Minibinder variants against a MerR family transcriptional regulator

The target is a MerR family transcriptional regulator from Pseudomonadota.

Target sequence: MQTDITLSFEEIVRIGQCRREWLLELIEEDIISIEGRPEQAQFSGFQLARVRRAARISRDFDAGIPALGLIMRLLDEVEELRKPRPQADAAETV

Starting minibinder: SRRLVREARLGVAYALAGYLDGDPRVTHEDVIRVLENAIRVYKRYGRSPYDKVLYYRFKALLPVFRRRLREARRAAGQ

The predicted pose of the binder on its target:
């Protein structure tokens, strides 16, 4: 049986060209959300894209993890406002 | 007011997103301006612990963008 391709922690580190300790900090700050222990988690392509964007921001702004977390949350907020929004958000919050 | 705080936060977020995506309509000066505005708004109206964290984060970003503006001017002038 074959499942959809997912990425291991080591594959994210390799592809994202980042340090292991740095990726663990992204997870601790909930910049990258996972289930279970980081070293055994499976990562999606969307999480890889978030890691790559975070790496670019960290490099481009010389940003430490706390500043990076702020920037990523601000960017997520803008992206939500840019999407055409059905009324699902109101139903979800109740 | 909470409206002004939210609008200032979103202004920074919008400028940062455009800058990071390479939007030619967003300059280093634009990011600096929205950061300076957000710093003023948060200093006056930011009350919560979260607002205080954001205030100091915006202040920390400002010199980064000022340095990047100087670097960009040197590259363009050379």
């Amino acid at each position: 049986m074959q499942t959809d391709i997912t990425l291991s922690f080591e594959e994210i580190v390799r592809i994202g060209q980042c340090r292991r300790e740095w990726l663990l900090e992204l997870i601790e700050e909930d910049i990258i959300s996972i289930e279970g222990r980081p070293e055994q988690a499976q990562f999606s392509g969307f999480q890889l894209a978030r890691v790559r964007r975070a790496a670019r921001i960290s490099r481009d702004f010389d940003a430490g993890i706390p500043a990076l977390g702020l920037i990523m949350r601000l960017l997520d907020e803008v992206e939500e406002l840019r999407k055409p929004r059905p009324q699902a958000d109101a139903a979800e919050t109740v | 007011s909470r409206r002004l705080v939210r609008e200032a936060r979103l202004g920074v977020a919008y400028a940062l997103a455009g800058y990071l995506d390479g939007d030619p309509r967003v300059t280093h000066e634009d990011v600096i301006r929205v950061l300076e505005n957000a710093i003023r708004v948060y200093k006056r109206y930011g009350r919560s612990p979260y607002d205080k964290v954001l205030y100091y984060r915006f202040k920390a970003l400002l010199p980064v963008f000022r340095r990047r503006l100087r670097e960009a001017r040197r590259a363009a002038g050379q």

All structures and outcomes here come from computational prediction, and none has been measured.

The binder with G18E+L20W+R68M is expected to bind the target less avidly than the starting design, which remains the parent sequence. In the parent, binder L20 rests against target I57, F61 and L75, while binder R68 lies on target D60 and F61 and hydrogen bonds to the D60 backbone. Binder G18 has no consistent partner. The candidate cannot be placed reliably on the target, so its contacts offer no explanation, though tryptophan may be too bulky for the leucine's site.

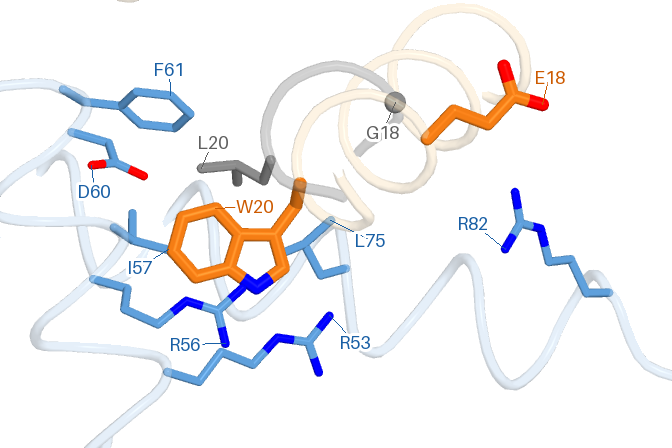
L20W and G18E near target I57, F61 and L75, with old side chains in gray, new ones in orange and target residues in blue. Each close-up shows one of several predicted models, with close polar atoms joined by dashes; the text follows the consensus of the predictions, so the two can differ.

Carrying A17E+R68K, the binder forms a predicted interaction that is far stronger than that of the parent sequence, and both swaps are kept. Binder A17, on helix 1, only grazes the target, whereas E17 reaches target L75 and forms a salt bridge with target R82, despite the like charge of target E79 nearby. On helix 3, binder K68 retains the hydrogen bond to the target D60 backbone and the contact with F61. Binder L20 leaves target L75 and gains a backbone hydrogen bond to target R56. The salt bridge may contribute, but neither swap is tested alone.

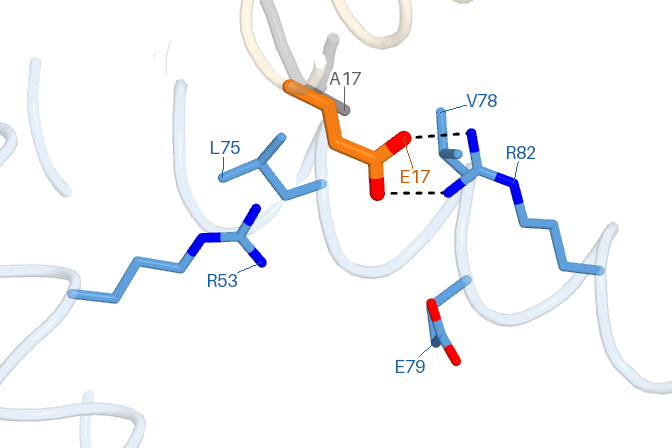
A17E beside target L75, E79 and R82.

In the L61R variant, the modelled interaction is greatly weakened, and the swap is dropped. Binder L61 sits on helix 3 against target I71, and with arginine there the binder has no dependable placement. The likely cause is the cost of burying a charge against a nonpolar surface.

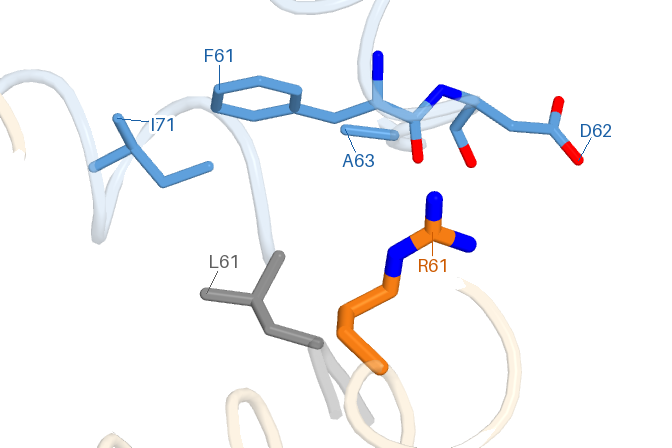
L61R overlaid on the parent's pose, near target F61 and I71.

R6E+L20Y+R57N reads as a loss for predicted binding, so the parent sequence stands. Binder R6 skims target L81, while E6 has no lasting contact. Binder Y20 keeps target I57 and F61 and adds D60, but loses the backbone hydrogen bond to R56. The shorter binder N57 holds target L70 and lets go of P66. Binder Y14, L16 and E17 also lose packing, so the damage cannot be assigned to one swap.

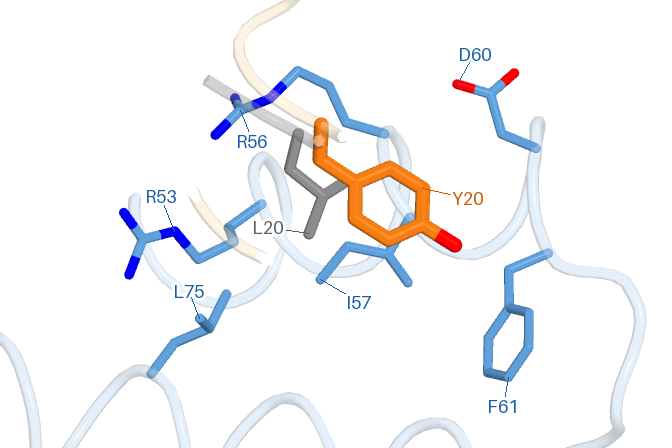
L20Y among target R56, I57, D60 and F61.

The binder with E17L+Y50R+K68E is predicted to bind far less avidly than the parent sequence and is set aside. No trustworthy bound arrangement emerges. Leucine cannot make binder E17's salt bridge to target R82. Binder Y50 lies at the edge of target R73 and binder K68 meets target D60, so the other swaps could each bring like charges together. Any of these effects may contribute.

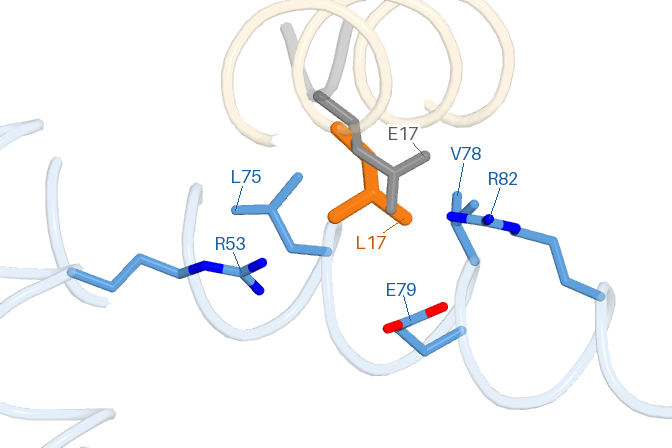
E17L beside target L75, V78 and R82.

Carrying L20Y alone, the binder forms a weaker computed interaction than the parent sequence does, and leucine stays. Binder Y20 keeps the backbone hydrogen bond to target R56, lies against target R56, I57 and D60, and adds a hydrogen bond to D60. However, it leaves target F61, and binder L16 loses target F61 and I71. The larger ring seems to disturb hydrophobic packing along helix 1, at a cost that the added hydrogen bond and new helix 3 contacts do not repay.

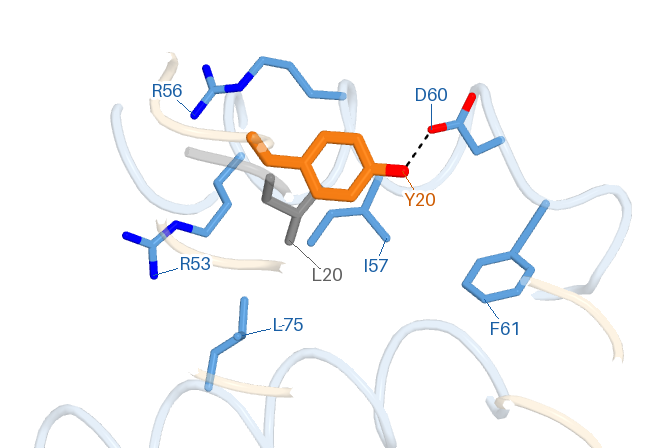
L20Y with target R56, I57, D60 and F61.

In the K68H variant, the predicted interaction is weakened, so lysine is retained. Binder H68 hydrogen bonds to the target D60 backbone and touches target F61, just as K68 does, while binder Y14 loses target R82. These contacts do not readily explain the result. One possibility is that a mostly neutral histidine complements the acidic D60 less well.

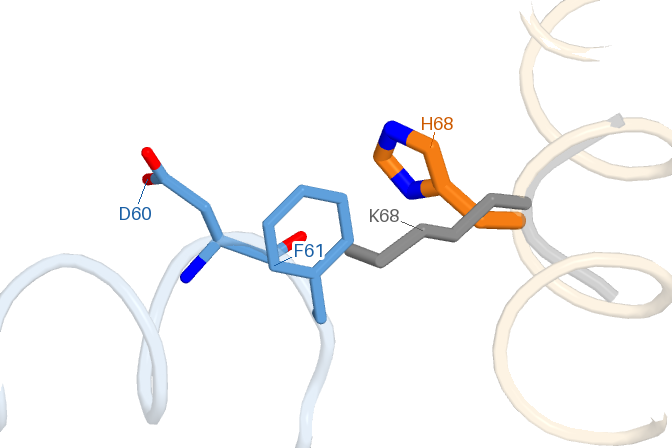
K68H at target D60 and F61, with the parent overlaid on the candidate's pose.

V53A counts as a gain for predicted binding and enters the parent sequence. Binder V53, on helix 3, makes no regular target contact, yet the smaller A53 meets target L70. Binder Y50, L54 and R57 gain contacts with target L70, L74 and A67 respectively, although binder Y14, L16 and E17 lose some packing. Removing the branched side chain probably lets helix 3 settle closer to the target.

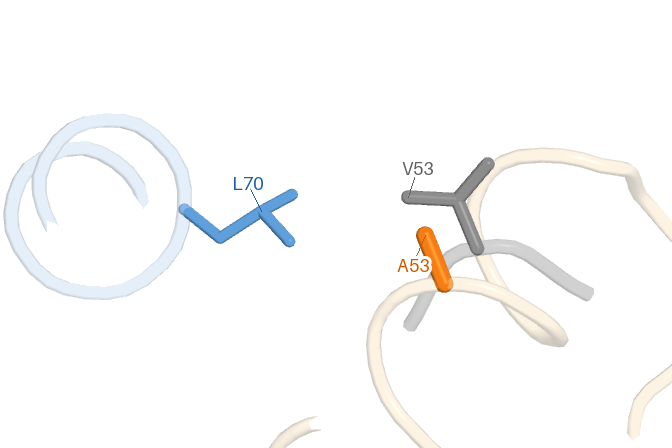
V53A next to target L70.

The binder with Y14R+E17A+R57L is expected to bind more avidly than the parent sequence, and all three swaps carry forward. Binder R57 touches target A67 and I71, and L57 covers L70 as well, a nonpolar patch that plausibly suits leucine better than a charged residue. Binder R14 lies against target V78 as the tyrosine does, and binder A13 now joins it. Binder A17 gives up the salt bridge to target R82 but also removes the like charge beside target E79. No swap can be credited alone, though the salt bridge is evidently dispensable here.

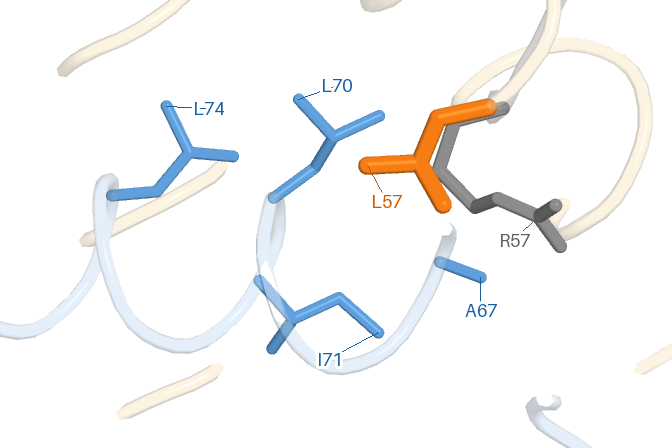
R57L facing target A67, L70 and I71.

Carrying R9F+R14I, the binder forms a far weaker modelled interaction than the parent sequence does, and neither swap is kept. On helix 1, binder F9 still lies across target L74 and E77 but cannot make R9's salt bridge to E77. Binder I14 hardly reaches target V78, and binder L10, A13 and L54 lose packing too. Lost charge pairing and shorter reach may both loosen this end of the interface.

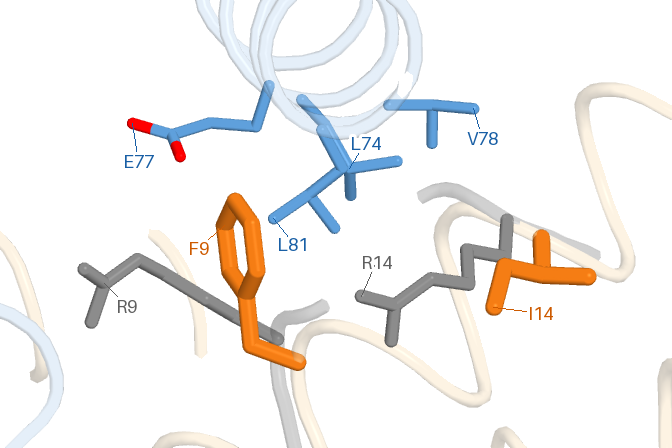
R9F and R14I along target L74, E77 and V78.

In the L16D+V64F variant, the computed interaction is sharply weakened, leaving the parent sequence unchanged. Binder L16 and V64 both contact target F61 in the parent, from helices 1 and 3, and the candidate's position on the target is uncertain. A carboxylate in this hydrophobic cluster is likely to be costly, and the larger phenylalanine may add crowding.

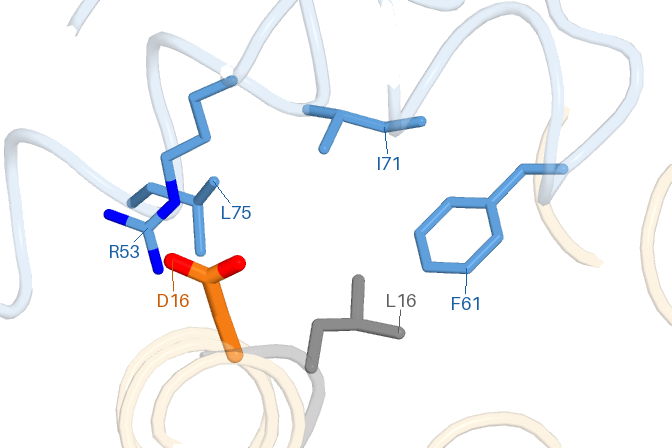
L16D overlaid on the parent's pose, near target F61, I71 and L75.

R3L+L10D+A17G amounts to a large loss for predicted binding and is discarded. Binder position 3 stays clear of the target with either residue. Binder L10 leans on target E77 and L81, whereas D10 only brushes V78, and binder R9 loses its packing against target E77. Binder G17, like the alanine, is marginal to the interface. Aspartate removes nonpolar surface near an acidic target residue and glycine tends to destabilize helices, so either could be responsible.

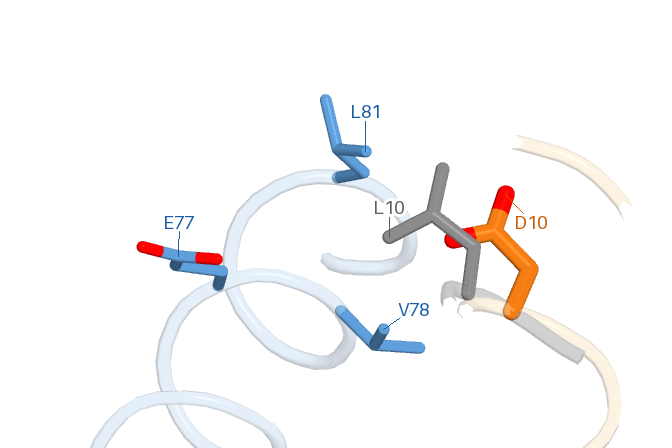
L10D near target E77, V78 and L81.

The binder with R6K+A53I+L54Y is predicted to bind less avidly than the parent sequence, which stays in place. Binder position 6 remains peripheral. Binder I53 still meets target L70, but binder Y54 keeps only target L74 where the leucine spans L70 and L74. Binder Y50 comes away from target L70 and R73, and binder F58 from target L74. Added bulk may push helix 3 outward, which would agree with the V53A result.

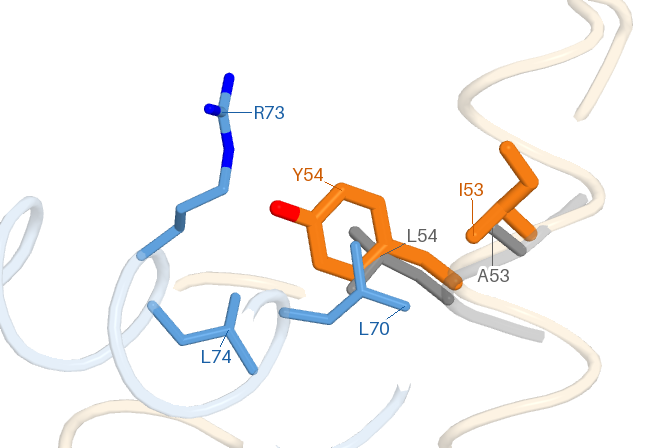
L54Y and A53I opposite target L70, R73 and L74.

Carrying R9K+V64Y, the binder forms a weaker predicted interaction than the parent sequence does, and the candidate is dropped. Binder K9 keeps target L74 and the salt bridge to target E77, but no longer lies along the glutamate. Binder Y64 contacts target F61 as valine does, while nearby binder K68 loses its hydrogen bond to the target D60 backbone. Binder L10 and F58 also lose packing. With changes at both ends of the interface, either swap may be at fault.

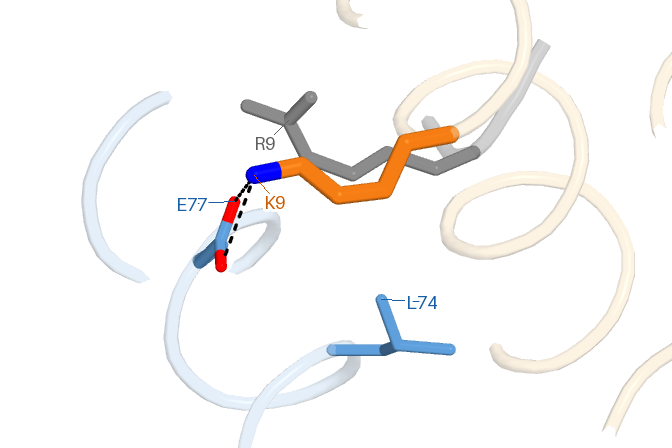
R9K beside target L74 and E77.

In the L16F+A17E+L61V variant, the modelled interaction is roughly preserved, and the parent sequence is retained. Binder F16 keeps target F61 and adds I71, and the smaller binder V61 still reaches target F61. Binder E17 recovers target L75 and the salt bridge to R82, again close to E79, while binder A13 loses target V78. The swaps may each matter little, or their effects may cancel.

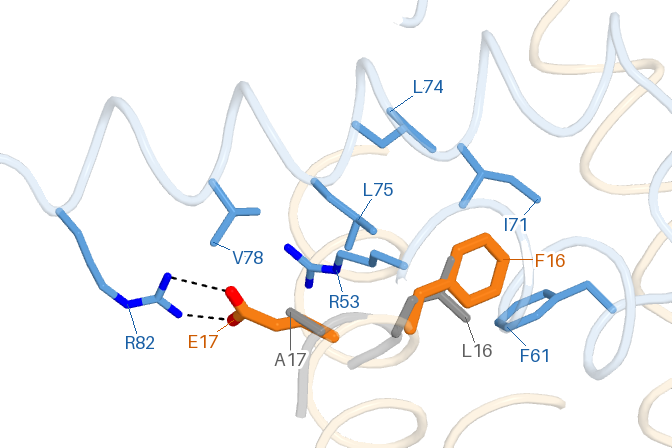
L16F and A17E among target F61, I71, L75 and R82.

F58M looks like a non-event for predicted binding and is not adopted. Binder F58, on helix 3, touches target L74, whereas M58 has no persistent partner. Elsewhere, binder L20 regains target L75. The ring's contact appears expendable, perhaps because binder R9, A13 and L54 also cover target L74.

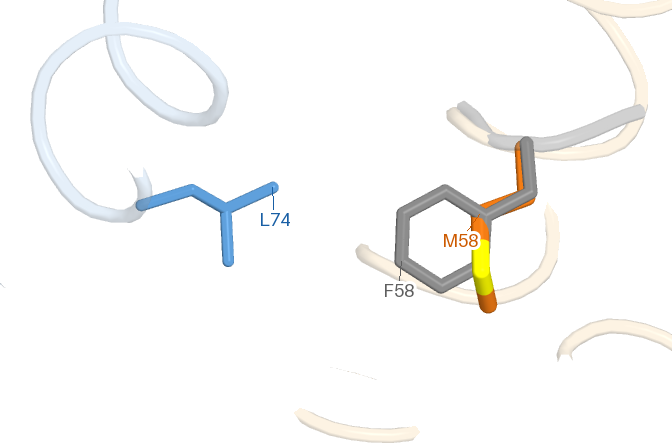
F58M near target L74.

The binder with R14W+L16Y+L57D is expected to bind far less avidly than the parent sequence and is not kept. In the parent, binder R14 meets target V78, binder L16 meets target F61, and binder L57 covers target A67, L70 and I71. The candidate yields no reliable complex to compare. Aspartate on that nonpolar patch is a plausible cause, though the larger aromatic residues may also fit poorly.

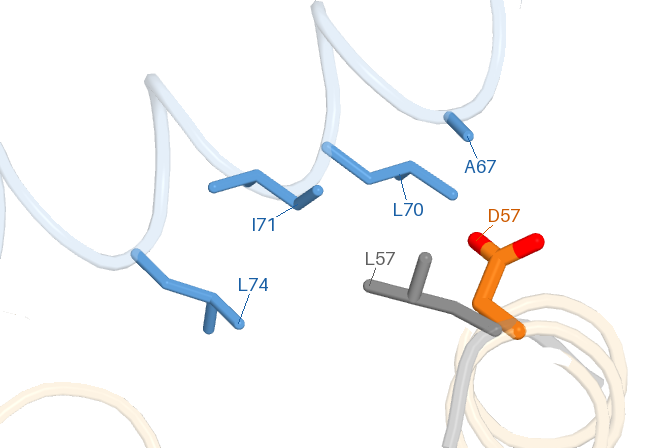
L57D overlaid on the parent's pose, facing target A67, L70 and I71.

The best design overall carries Y14R+V53A+R57L+R68K, with position 17 back at its original alanine. It is predicted to bind far better than the starting design, and its interface is modelled with confidence.

Final sequence: SRRLVREARLGVARALAGYLDGDPRVTHEDVIRVLENAIRVYKRYGRSPYDKALYYLFKALLPVFRRKLREARRAAGQ

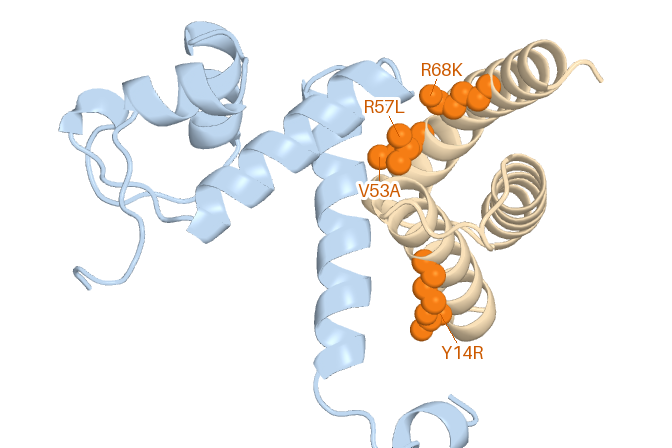
The whole final complex, with the target in pale blue, the binder in pale orange and the side chains that differ from the start as orange spheres.

The predictions favor a binder that covers the target's hydrophobic surface with moderately sized nonpolar side chains from helices 1 and 3. Binder L16, Y19, L20, L61, V64 and F65 surround target F61. Binder Y50, A53, L54 and L57 cover the patch around target L70, and binder L10, A13 and R14 follow the target helix from L74 to L81. Single swaps favor leucine over tyrosine at binder position 20, alanine over valine at 53 and leucine over arginine at 61. Methionine is tolerated at 58, as are F16 and V61 in combination with E17.

Charged binder residues fit where they have polar partners: R9 with target E77, D21 (never varied) with target R53, and K68 with the target D60 backbone, where histidine does less well. The salt bridge from binder position 17 to target R82 appears optional. On the less certain evidence of combined swaps, the predictions also argue against acids at binder positions 10, 16 and 57, extra bulk at 53, 54 and 64, and replacing R9.